# An antibody Fv against the tyrosine loop and helical face of ClpS

A loop tyrosine, directly after two aspartates, marks this site on ClpS, the ATP-dependent Clp protease adapter protein from Sutterella. The starting Fv meets that loop with VL and the neighbouring helices with VH. All structures here are models, and every effect on binding is calculated rather than measured.

Target: MTVDSSCGTAAEKERGEERSPDRWMVVFLNDDYTPFDWVIDVLIRIFERTPVDAMTVTRSVHQQGRGIAGVYPRVKALRLVAKCMSEARRDGYPFTCIAVPAEGGGLSL

Starting Fv: VH: QVQLVQSGAEVKKPGSSVKVSCKASGYTETRYGMHWVRQAPGQGLEWIGYIIIRYGFSEYNQNFKDKATITADESTNTAYMELSSLRSEDTAFYFCARLRIRFSYWGQGTTVTVSS VL: DIQLTQSPSSLSASVGDRVTMSCKSSQSLFYKDRGSSFLAWYQQKPGKAPKLLIYWASELQSGVPSRFSGSGSGTDFTLTISSLQPEDIATYYCHQAGYRTTFGGGTKLEIK

Modelled complex:
């Protein structure tokens, strides 16, 4: 369970309050063990990325330490993280992803 | 149950190209990478790259980016590796493989011989 | 990229001997959540494809004789054959299957 989520920030109030609690981004965190093909498959199948976007995100995770899998409503973001983490542990990988509230300007991939 | 069957041995002249095939049969997952590995005579195993057959994406060892082109045909569950501008040092066994934490499956190997 | 260095490059021993060979990784392969290291050992006989012997540094693959064992953690790993048999003539490779796969240079095992 991730601990990086936050509620009710000043930035959320400035953007209009009805959007902030509903917009969460899923962040993939780099590790040295999870193979690229697994990460690409998860991004396409679970996070509904196109093959081109999935490869781009995977390279960003490797090169920059993290990458944005997507931005979703809160309930969906949490469900997708849970599914991804469950599959990672089933397959024996230390892979970690987290869901955090999206900040002003919204990130999308 | 899972089998990887490679195309037969090739004898080529310097400067030409060769395309080696690897057909997966049995109950196989196309979302996993199909790897290509080279072994020159008397030498160790050298990773060339992989392709994810389902998505057509490949990644290469930097040393092979200008030498090898890896493609696939999902309808036949077949991966291909083409080697261009062949030189005598490209003489080797070439293997396709599925490489996972708890298991691996390897093709029988394809000998490519480059001689004049 | 993770580099794997094997030693010795070749080794000669008699049937019945205890044989050990080494693999060193340029980076730790230890995964804390599992409590083990992400390293495999392969056997390759002449003219054949490599065969997986050991995964997660010490776990014996199904169908592999119990005289084979793996040990070590982090960066230093050992493959041991407790009593060498004639059919063990092969080259042995360590392997890590992380985001970019790499093999060690191999240890060629011969029988005196």
């Amino acid at each position: 369970m991730t601990v990086d989520s936050s509620c009710g920030t000043a930035a959320e109030k400035e953007r209009g309050e009805e959007r902030s609690p509903d917009r969460w981004m899923v962040v993939f965190l780099n590790d040295d063990y999870t193979p690229f093909d697994w990460v690409i498959d998860v991004l396409i199948r679970i996070f509904e990325r196109t093959p081109v976007d999935a490869m781009t995100v995977t390279r960003s995770v490797h090169q920059q330490g993290r990458g944005i899998a997507g931005v979703y409503p809160r309930v969906k973001a949490l469900r997708l993280v849970a599914k991804c983490m469950s599959e990672a542990r089933r397959d024996g990988y230390p892979f970690t992803c987290i869901a955090v509230p999206a900040e002003g300007g919204g990130l999308s991939l | 149950q899972v089998q990887l069957v490679q195309s037969g041995a090739e004898v080529k002249k310097p400067g030409s190209s060769v395309k080696v095939s690897c057909k997966a049969s049995g109950y196989t997952e196309t979302r996993y990478g199909m790897h290509w590995v080279r072994q020159a005579p008397g030498q160790g195993l050298e990773w060339i790259g992989y392709i994810i057959i389902r998505y057509g994406f490949s990644e290469y060892n930097q040393n092979f980016k200008d030498k090898a082109t890896i493609t696939a045909d999902e309808s036949t569950n077949t991966a291909y590796m083409e080697l261009s501008s062949l030189r005598s040092e490209d003489t080797a066994f070439y293997f396709c493989a599925r490489l996972r934490i708890r298991f691996s499956y390897w093709g029988q190997g394809t000998t490519v011989t480059v001689s004049s | 990229d993770i580099q794997l260095t094997q030693s010795p490059s070749s080794l000669s021993a008699s049937v019945g001997d205890r044989v050990t060979m080494s693999c060193k990784s340029s980076q730790s392969l230890f995964y804390k959540d599992r409590g083990s290291s992400f390293l495999a050992w392969y056997q390759q006989k002449p003219g054949k494809a490599p065969k997986l012997l050991i995964y997660w540094a010490s776990e014996l693959q199904s169908g592999v004789p119990s005289r084979f064992s793996g040990s070590g953690s982090g960066t230093d790993f050992t493959l041991t054959i407790s009593s060498l048999q004639p059919e063990d003539i092969a080259t042995y490779y360590c392997h890590q299957a992380g985001y970019r796969t790499t093999f060690g240079g191999g240890t060629k095992l011969e029988i005196k």

Numbering is sequential along each chain. Antibody residues carry VH or VL, and unprefixed residues belong to ClpS. Each trial is compared with the parent sequence, the best design up to that point.

## The VL loops and CDR-H1

The first trial, VL Tyr31Glu, replaces a ring lying against Tyr93 and Pro94. It is predicted to be tolerated, without real gain, and the parent sequence stands. The glutamate touches only Pro94, suggesting that the Tyr93 contact is dispensable here.

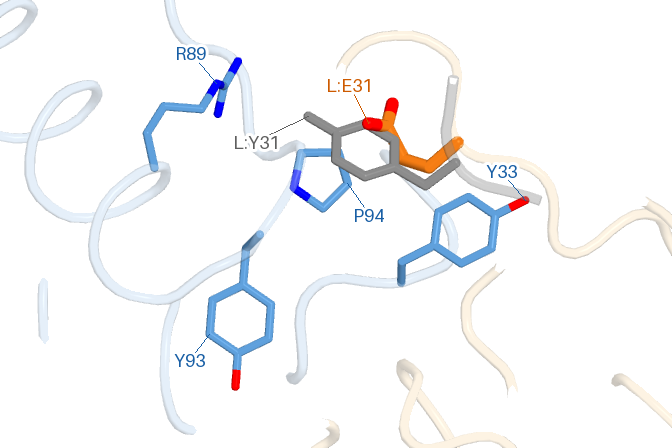
VL Tyr31Glu near Tyr93 and Pro94, with the old side chain gray, the new one orange and the target blue. Dashes in these pictures mark polar contacts in a single prediction; a bond that most other predictions lack is treated as absent in the text.

VL Tyr99Asn alters a CDR-L3 residue that contacts Asp32, Phe36 and His62. The modelled interface improves, and the substitution is kept. Asparagine retains only Phe36, and VH Glu59 loses its salt bridge to Arg59, so the contacts do not explain the gain.

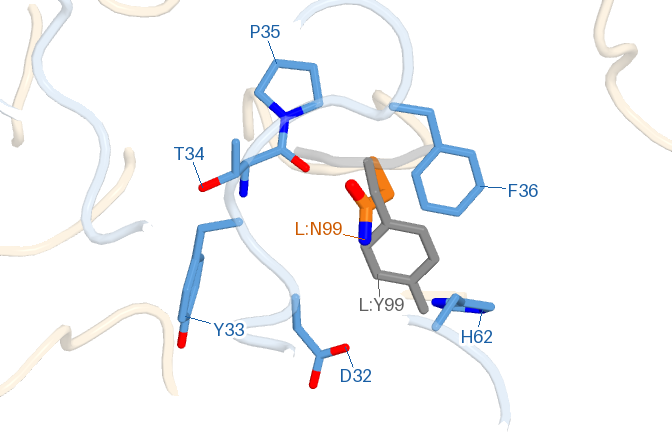
VL Tyr99Asn beside Asp32, Phe36 and His62.

VH Arg31Lys and VH Tyr32Arg come together in CDR-H1. The old arginine pairs with Asp41 but lies near the like-charged Arg45, while the tyrosine rests on Asp37. The pair is predicted to be advantageous and enters the parent sequence. Both new side chains only graze the aspartates, but VH Glu59 recovers its salt bridge. Extra positive charge near this acidic patch may help, as may relief from Arg45.

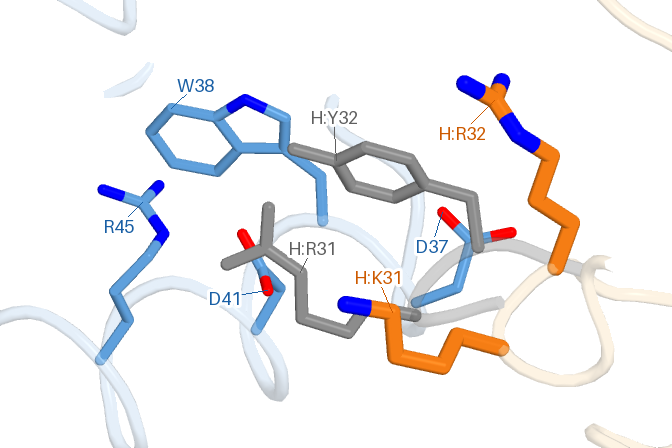
VH Arg31Lys and VH Tyr32Arg facing Asp37, Asp41 and Arg45.

## The helical face and the Tyr33 loop

VH Phe57Met is combined with VH Arg100His. The phenylalanine lies against Phe36, Ile40, Met55, Thr58 and Arg59; the arginine touches Pro35, pairs with Asp37 and hydrogen-bonds to Tyr93. The modelled interface deteriorates, and both are dropped. Methionine reaches only Pro51 and Met55, and histidine merely brushes Tyr93. Either the reduced packing or the lost salt bridge could be responsible.

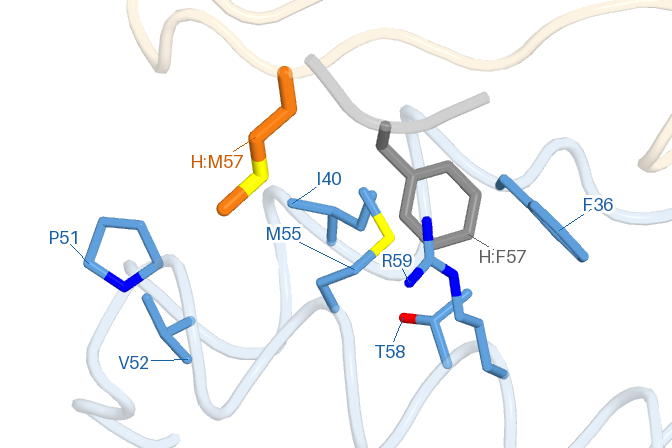
VH Phe57Met among Phe36, Ile40, Pro51 and Met55.

The next trial makes VH Leu99Arg, VH Ile101His and VL Asn99Arg. Neither VH residue has a steady contact, while the asparagine touches Phe36 and bonds to the backbone of Asp31, Asp32 and Thr34. The variant is more likely to bind, by the model, and becomes the parent sequence. VL Arg99 gains a salt bridge to Asp32. VH His101 packs against Tyr33, Gly92 and Tyr93 and hydrogen-bonds to Tyr33 and the Asp91 backbone, whereas VH Arg99 makes only glancing contact. Charge pairing and a ring that bridges two target loops are both plausible contributors.

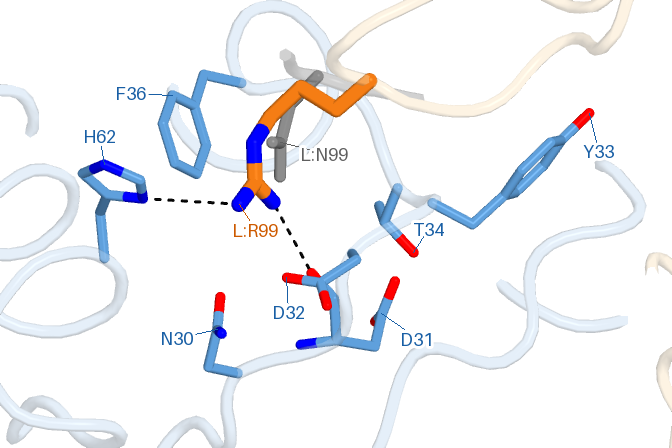
VL Asn99Arg beside Asp31, Asp32, Thr34 and Phe36.

VL Phe38Tyr and VL Ala97Asp change two neighbours of Tyr33, the first of which also touches Pro94. The modelled interface improves, so both are carried forward. The tyrosine keeps the old packing and adds a hydrogen bond to the Gly92 backbone, which may be the benefit. The aspartate only skims Tyr33.

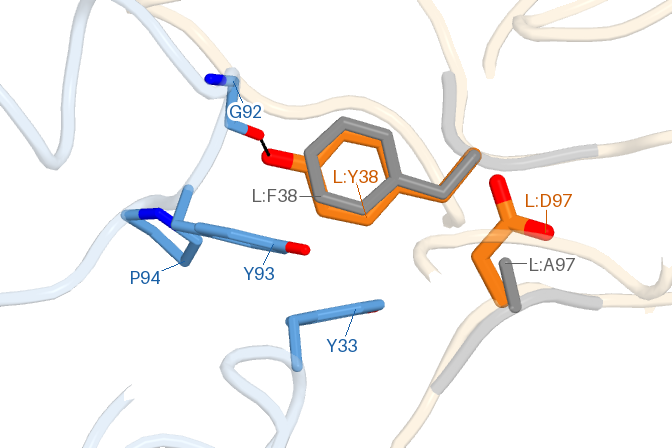
VL Phe38Tyr and VL Ala97Asp around Tyr33, Gly92 and Pro94.

VH Tyr55Gln is then tried with that VL tyrosine changed again, VL Tyr38Asn. The VH ring covers Ile40, Ile44, Pro51 and Met55, and the VL ring lies on Tyr33 and Pro94. The pair is predicted to be severely damaging and is rejected. The model cannot place this variant with confidence, so its contacts are unknown; losing aromatic packing on both sides is a reasonable guess.

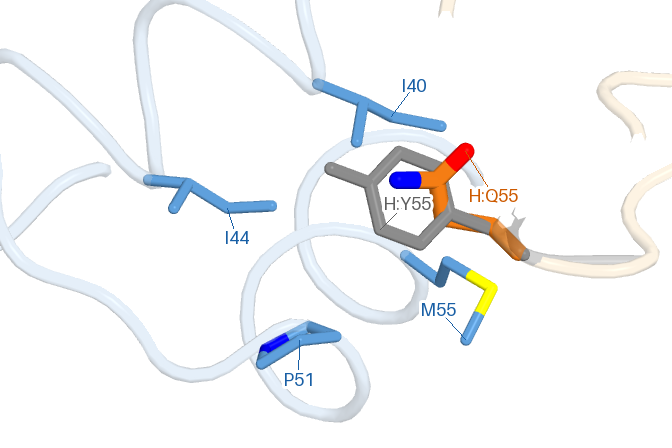
VH Tyr55Gln near Ile40, Ile44, Pro51 and Met55, with the variant superposed on the earlier pose.

VH Tyr55Phe, VL Asp97Gly and VL Arg99Leu alter the ring over the hydrophobic patch, the aspartate beside Tyr33, and an arginine that hydrogen-bonds to Asn30 and the Asp31 and Thr34 backbone. The modelled interface deteriorates sharply, and none is kept. Phenylalanine preserves the tyrosine's packing, and glycine still grazes Tyr33. Leucine packs along the loop but cannot make side-chain hydrogen bonds, making it the likeliest of the three causes.

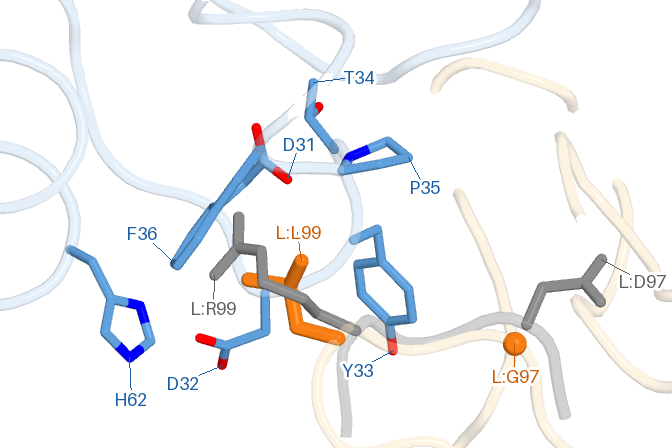
VL Arg99Leu and VL Asp97Gly along the target from Asp31 to Phe36.

## Around Asp37, Gly92 and Pro94

VH Ile52Met replaces a residue resting on Asp37, and VH His101Tyr one that contacts Gly92 and Tyr93 and bonds to the Asp91 backbone. This variant is far less likely to bind, by the model, and is discarded. Methionine adds Ile40, but VH Tyr55 loses it and VH Lys31 loses a salt bridge to Asp41. The new tyrosine touches only Asp91, without the hydrogen bond. Either side chain may fit its space poorly.

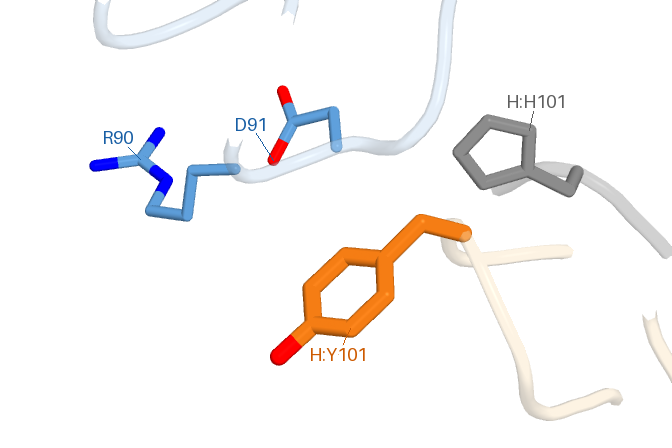
VH His101Tyr near Arg90 and Asp91, with the old binder superposed on the new pose.

VL Tyr31Ala and VL Tyr38Trp change two rings on Pro94, hydrogen-bonded to the backbone of Pro94 and Gly92 respectively. Together they are predicted to be damaging, leaving the parent sequence unchanged. Alanine has no steady contact, and tryptophan lies on Tyr33, Gly92 and Tyr93. Neither touches Pro94 or keeps its backbone bond, which probably accounts for the loss.

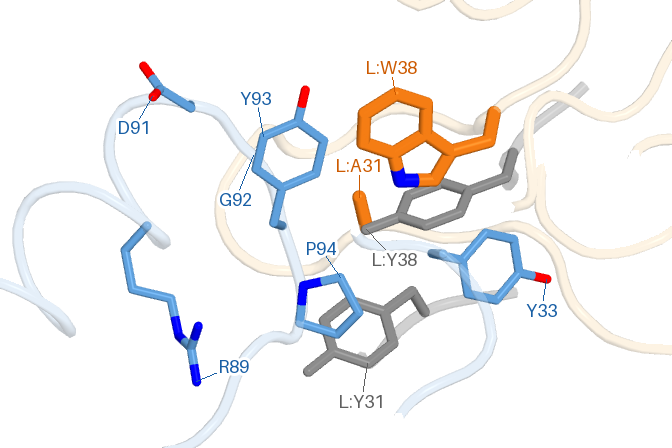
VL Tyr31Ala and VL Tyr38Trp around Tyr33, Gly92, Tyr93 and Pro94.

VH Arg102Gly and VL Gln61Lys affect CDR-H3 and CDR-L2 residues with no steady target contact. The modelled interface improves, and both are adopted. Neither replacement engages ClpS, although VL Tyr31 now touches Tyr33. Any effect is presumably indirect.

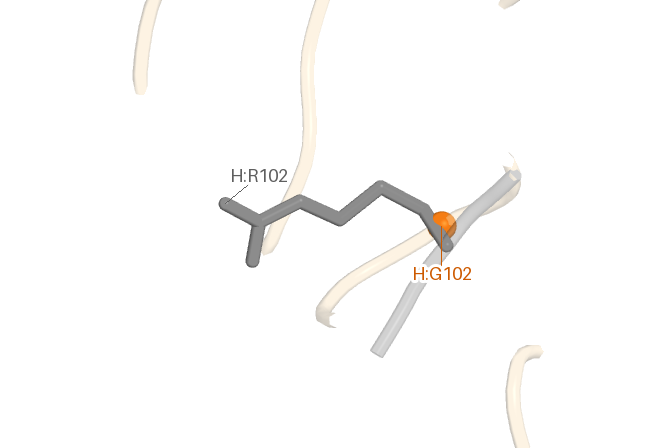
VH Arg102Gly, with no target residue near enough to draw.

VH Arg32Lys and VH Ile52Leu are conservative substitutions beside Asp37, which the arginine grazes and the isoleucine packs against. The variant is much less likely to bind, by the model, and is set aside. Lysine loses contact, while leucine adds Ile40 and VH Tyr55 loses Met55. As with methionine, a VH 52 side chain reaching Ile40 may disturb the neighbouring ring.

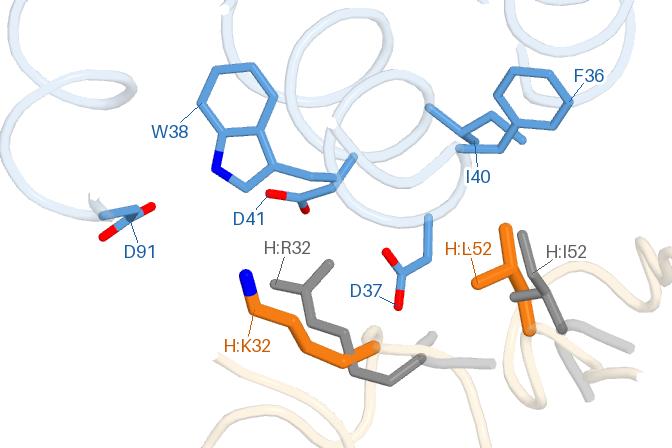
VH Arg32Lys and VH Ile52Leu near Asp37, Ile40 and Asp41.

## CDR-H2 and the rim of the site

VH Phe57Val and VL Tyr38Arg replace a ring on Phe36, Ile40, Met55 and Arg59 and another on Tyr33 and Pro94. The modelled interface deteriorates, and neither is retained. Valine touches Ile40, Pro51 and Met55, all of which VH Tyr55 loses, and arginine keeps only Tyr33. The smaller VH side chain seems to let the helical packing shift.

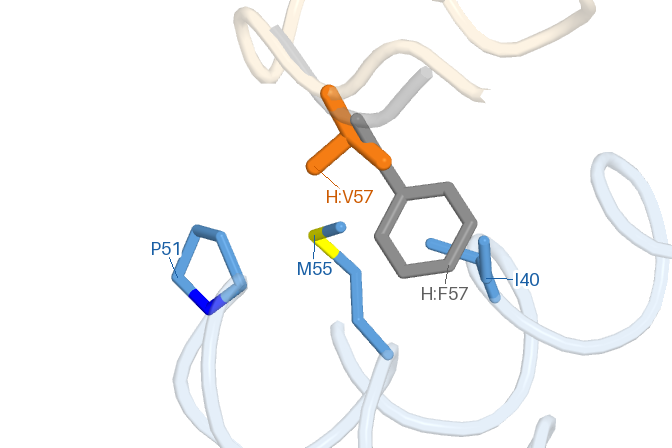
VH Phe57Val against Ile40, Pro51 and Met55, with the old binder superposed on the new pose.

VH Gly33Ala, VH Ser58Thr and VL Asp33Glu each add one carbon. The glycine has a backbone hydrogen bond to Asp37, the serine no steady contact, and the aspartate pairs with Arg89 and touches Pro94. The combination is predicted to be advantageous and becomes the parent sequence. Alanine keeps its bond, threonine makes a backbone bond to Arg59, and glutamate packs on Arg89 and Pro94 without the salt bridge. VL Arg34 and VL Trp56 gain hydrogen bonds to the Gly92 backbone and Tyr33 respectively, though VL Tyr38 loses its own. The benefit may be a small, shared repositioning.

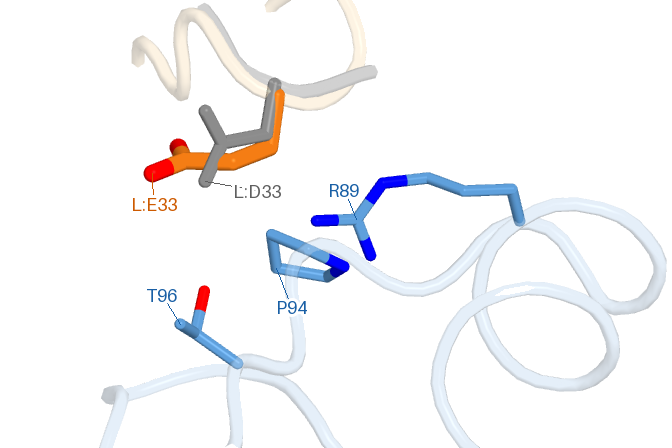
VL Asp33Glu beside Arg89, Pro94 and Thr96.

VH Arg99Asp, VL Tyr31Met and VL Arg34Lys follow. The VH arginine brushes Tyr33, the tyrosine touches Asp31 and Pro94 and bonds to the Asp32 backbone, and the VL arginine bonds to Gly92. By the model, the result is less likely to bind, so it is dropped. Aspartate makes no steady contact, methionine packs on Tyr33 and Pro94, and lysine only grazes Gly92. Two lost hydrogen bonds and added negative charge near an acidic site could all contribute.

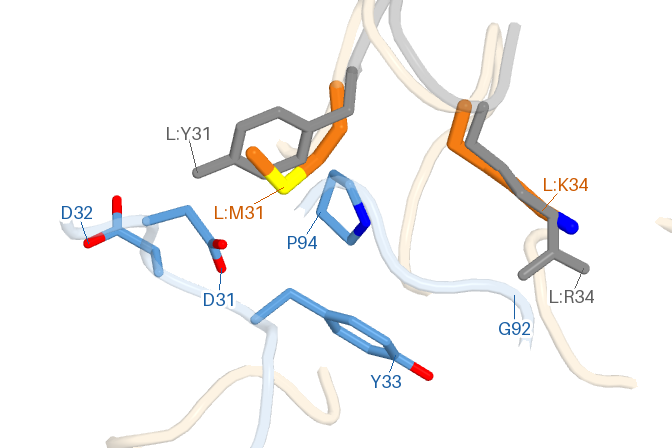
VL Tyr31Met and VL Arg34Lys near Asp32, Tyr33, Gly92 and Pro94.

VL Glu33Asp reverts the residue on Arg89 and Pro94, while VL Asp97Pro replaces one now hydrogen-bonded to Tyr33. The pair is predicted to be strongly damaging and is not kept. The aspartate bonds to Thr96 instead, and proline scarcely reaches Tyr33. Since VL Asp33 served in earlier parent sequences, proline is the stronger suspect, perhaps distorting CDR-L3: VL Arg99 loses its packing on Thr34 and Pro35.

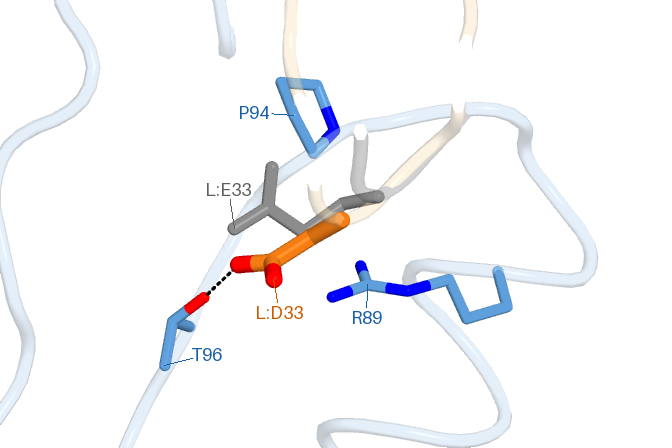
VL Glu33Asp near Arg89, Pro94 and Thr96.

VH Ile52Arg and VH His101Gln replace the isoleucine on Asp37 and the histidine spanning Tyr33 and Asp91 to Tyr93. The modelled interface deteriorates greatly, and both are rejected. Arginine forms salt bridges to Asp37 and Asp41, but VH Lys31 loses its own, and both CDR-H2 rings shed contacts. Glutamine merely brushes Asp91. The new charge pairs apparently cannot offset these losses.

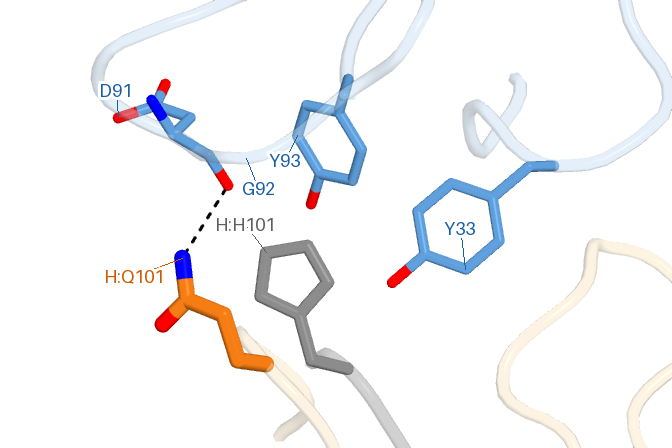
VH His101Gln near Tyr33, Asp91, Gly92 and Tyr93.

## What ClpS asks of a binder

The best design is the parent sequence formed by adding VH Gly33Ala, VH Ser58Thr and VL Asp33Glu to the substitutions already kept. It is predicted to be far more likely to bind than the starting Fv, and its interface is modelled with confidence.

Final Fv: VH: QVQLVQSGAEVKKPGSSVKVSCKASGYTETKRAMHWVRQAPGQGLEWIGYIIIRYGFTEYNQNFKDKATITADESTNTAYMELSSLRSEDTAFYFCARRRHGFSYWGQGTTVTVSS VL: DIQLTQSPSSLSASVGDRVTMSCKSSQSLFYKERGSSYLAWYQQKPGKAPKLLIYWASELKSGVPSRFSGSGSGTDFTLTISSLQPEDIATYYCHQDGRRTTFGGGTKLEIK

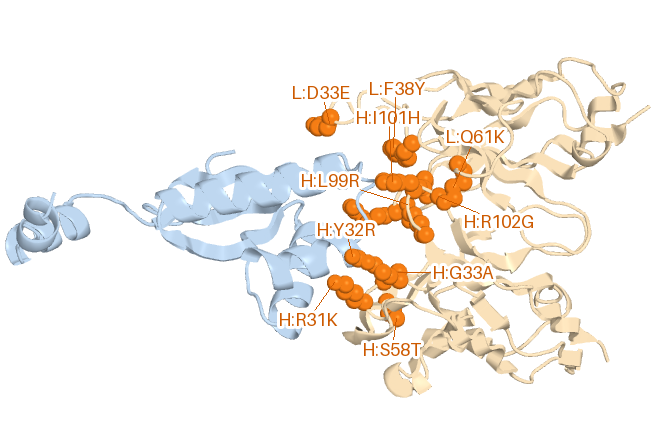
The final complex, with ClpS pale blue, the Fv pale orange and side chains that differ from the start as orange spheres.

At the acidic loop, the predictions favor a hydrogen-bond donor at VL 99, where arginine engages Asn30 to Thr34. They favor surrounding Tyr33 with VH His101, VL Tyr38, VL Trp56 and VL Asp97, while CDR-L1 covers Gly92 and Pro94. On the helices they favor aromatic rings at VH 55 and VH 57, isoleucine at VH 52, and basic residues at VH 31 and VH 32 facing Asp37 and Asp41.

They disfavor removing the CDR-H2 rings or replacing VH Ile52, VH Arg100, VH His101 or VL Tyr38. Leucine at VL 99 and glycine or proline at VL 97 also look best avoided. Most of these substitutions are tested only in combination, so the predictions support preserving each contact patch more firmly than any single residue.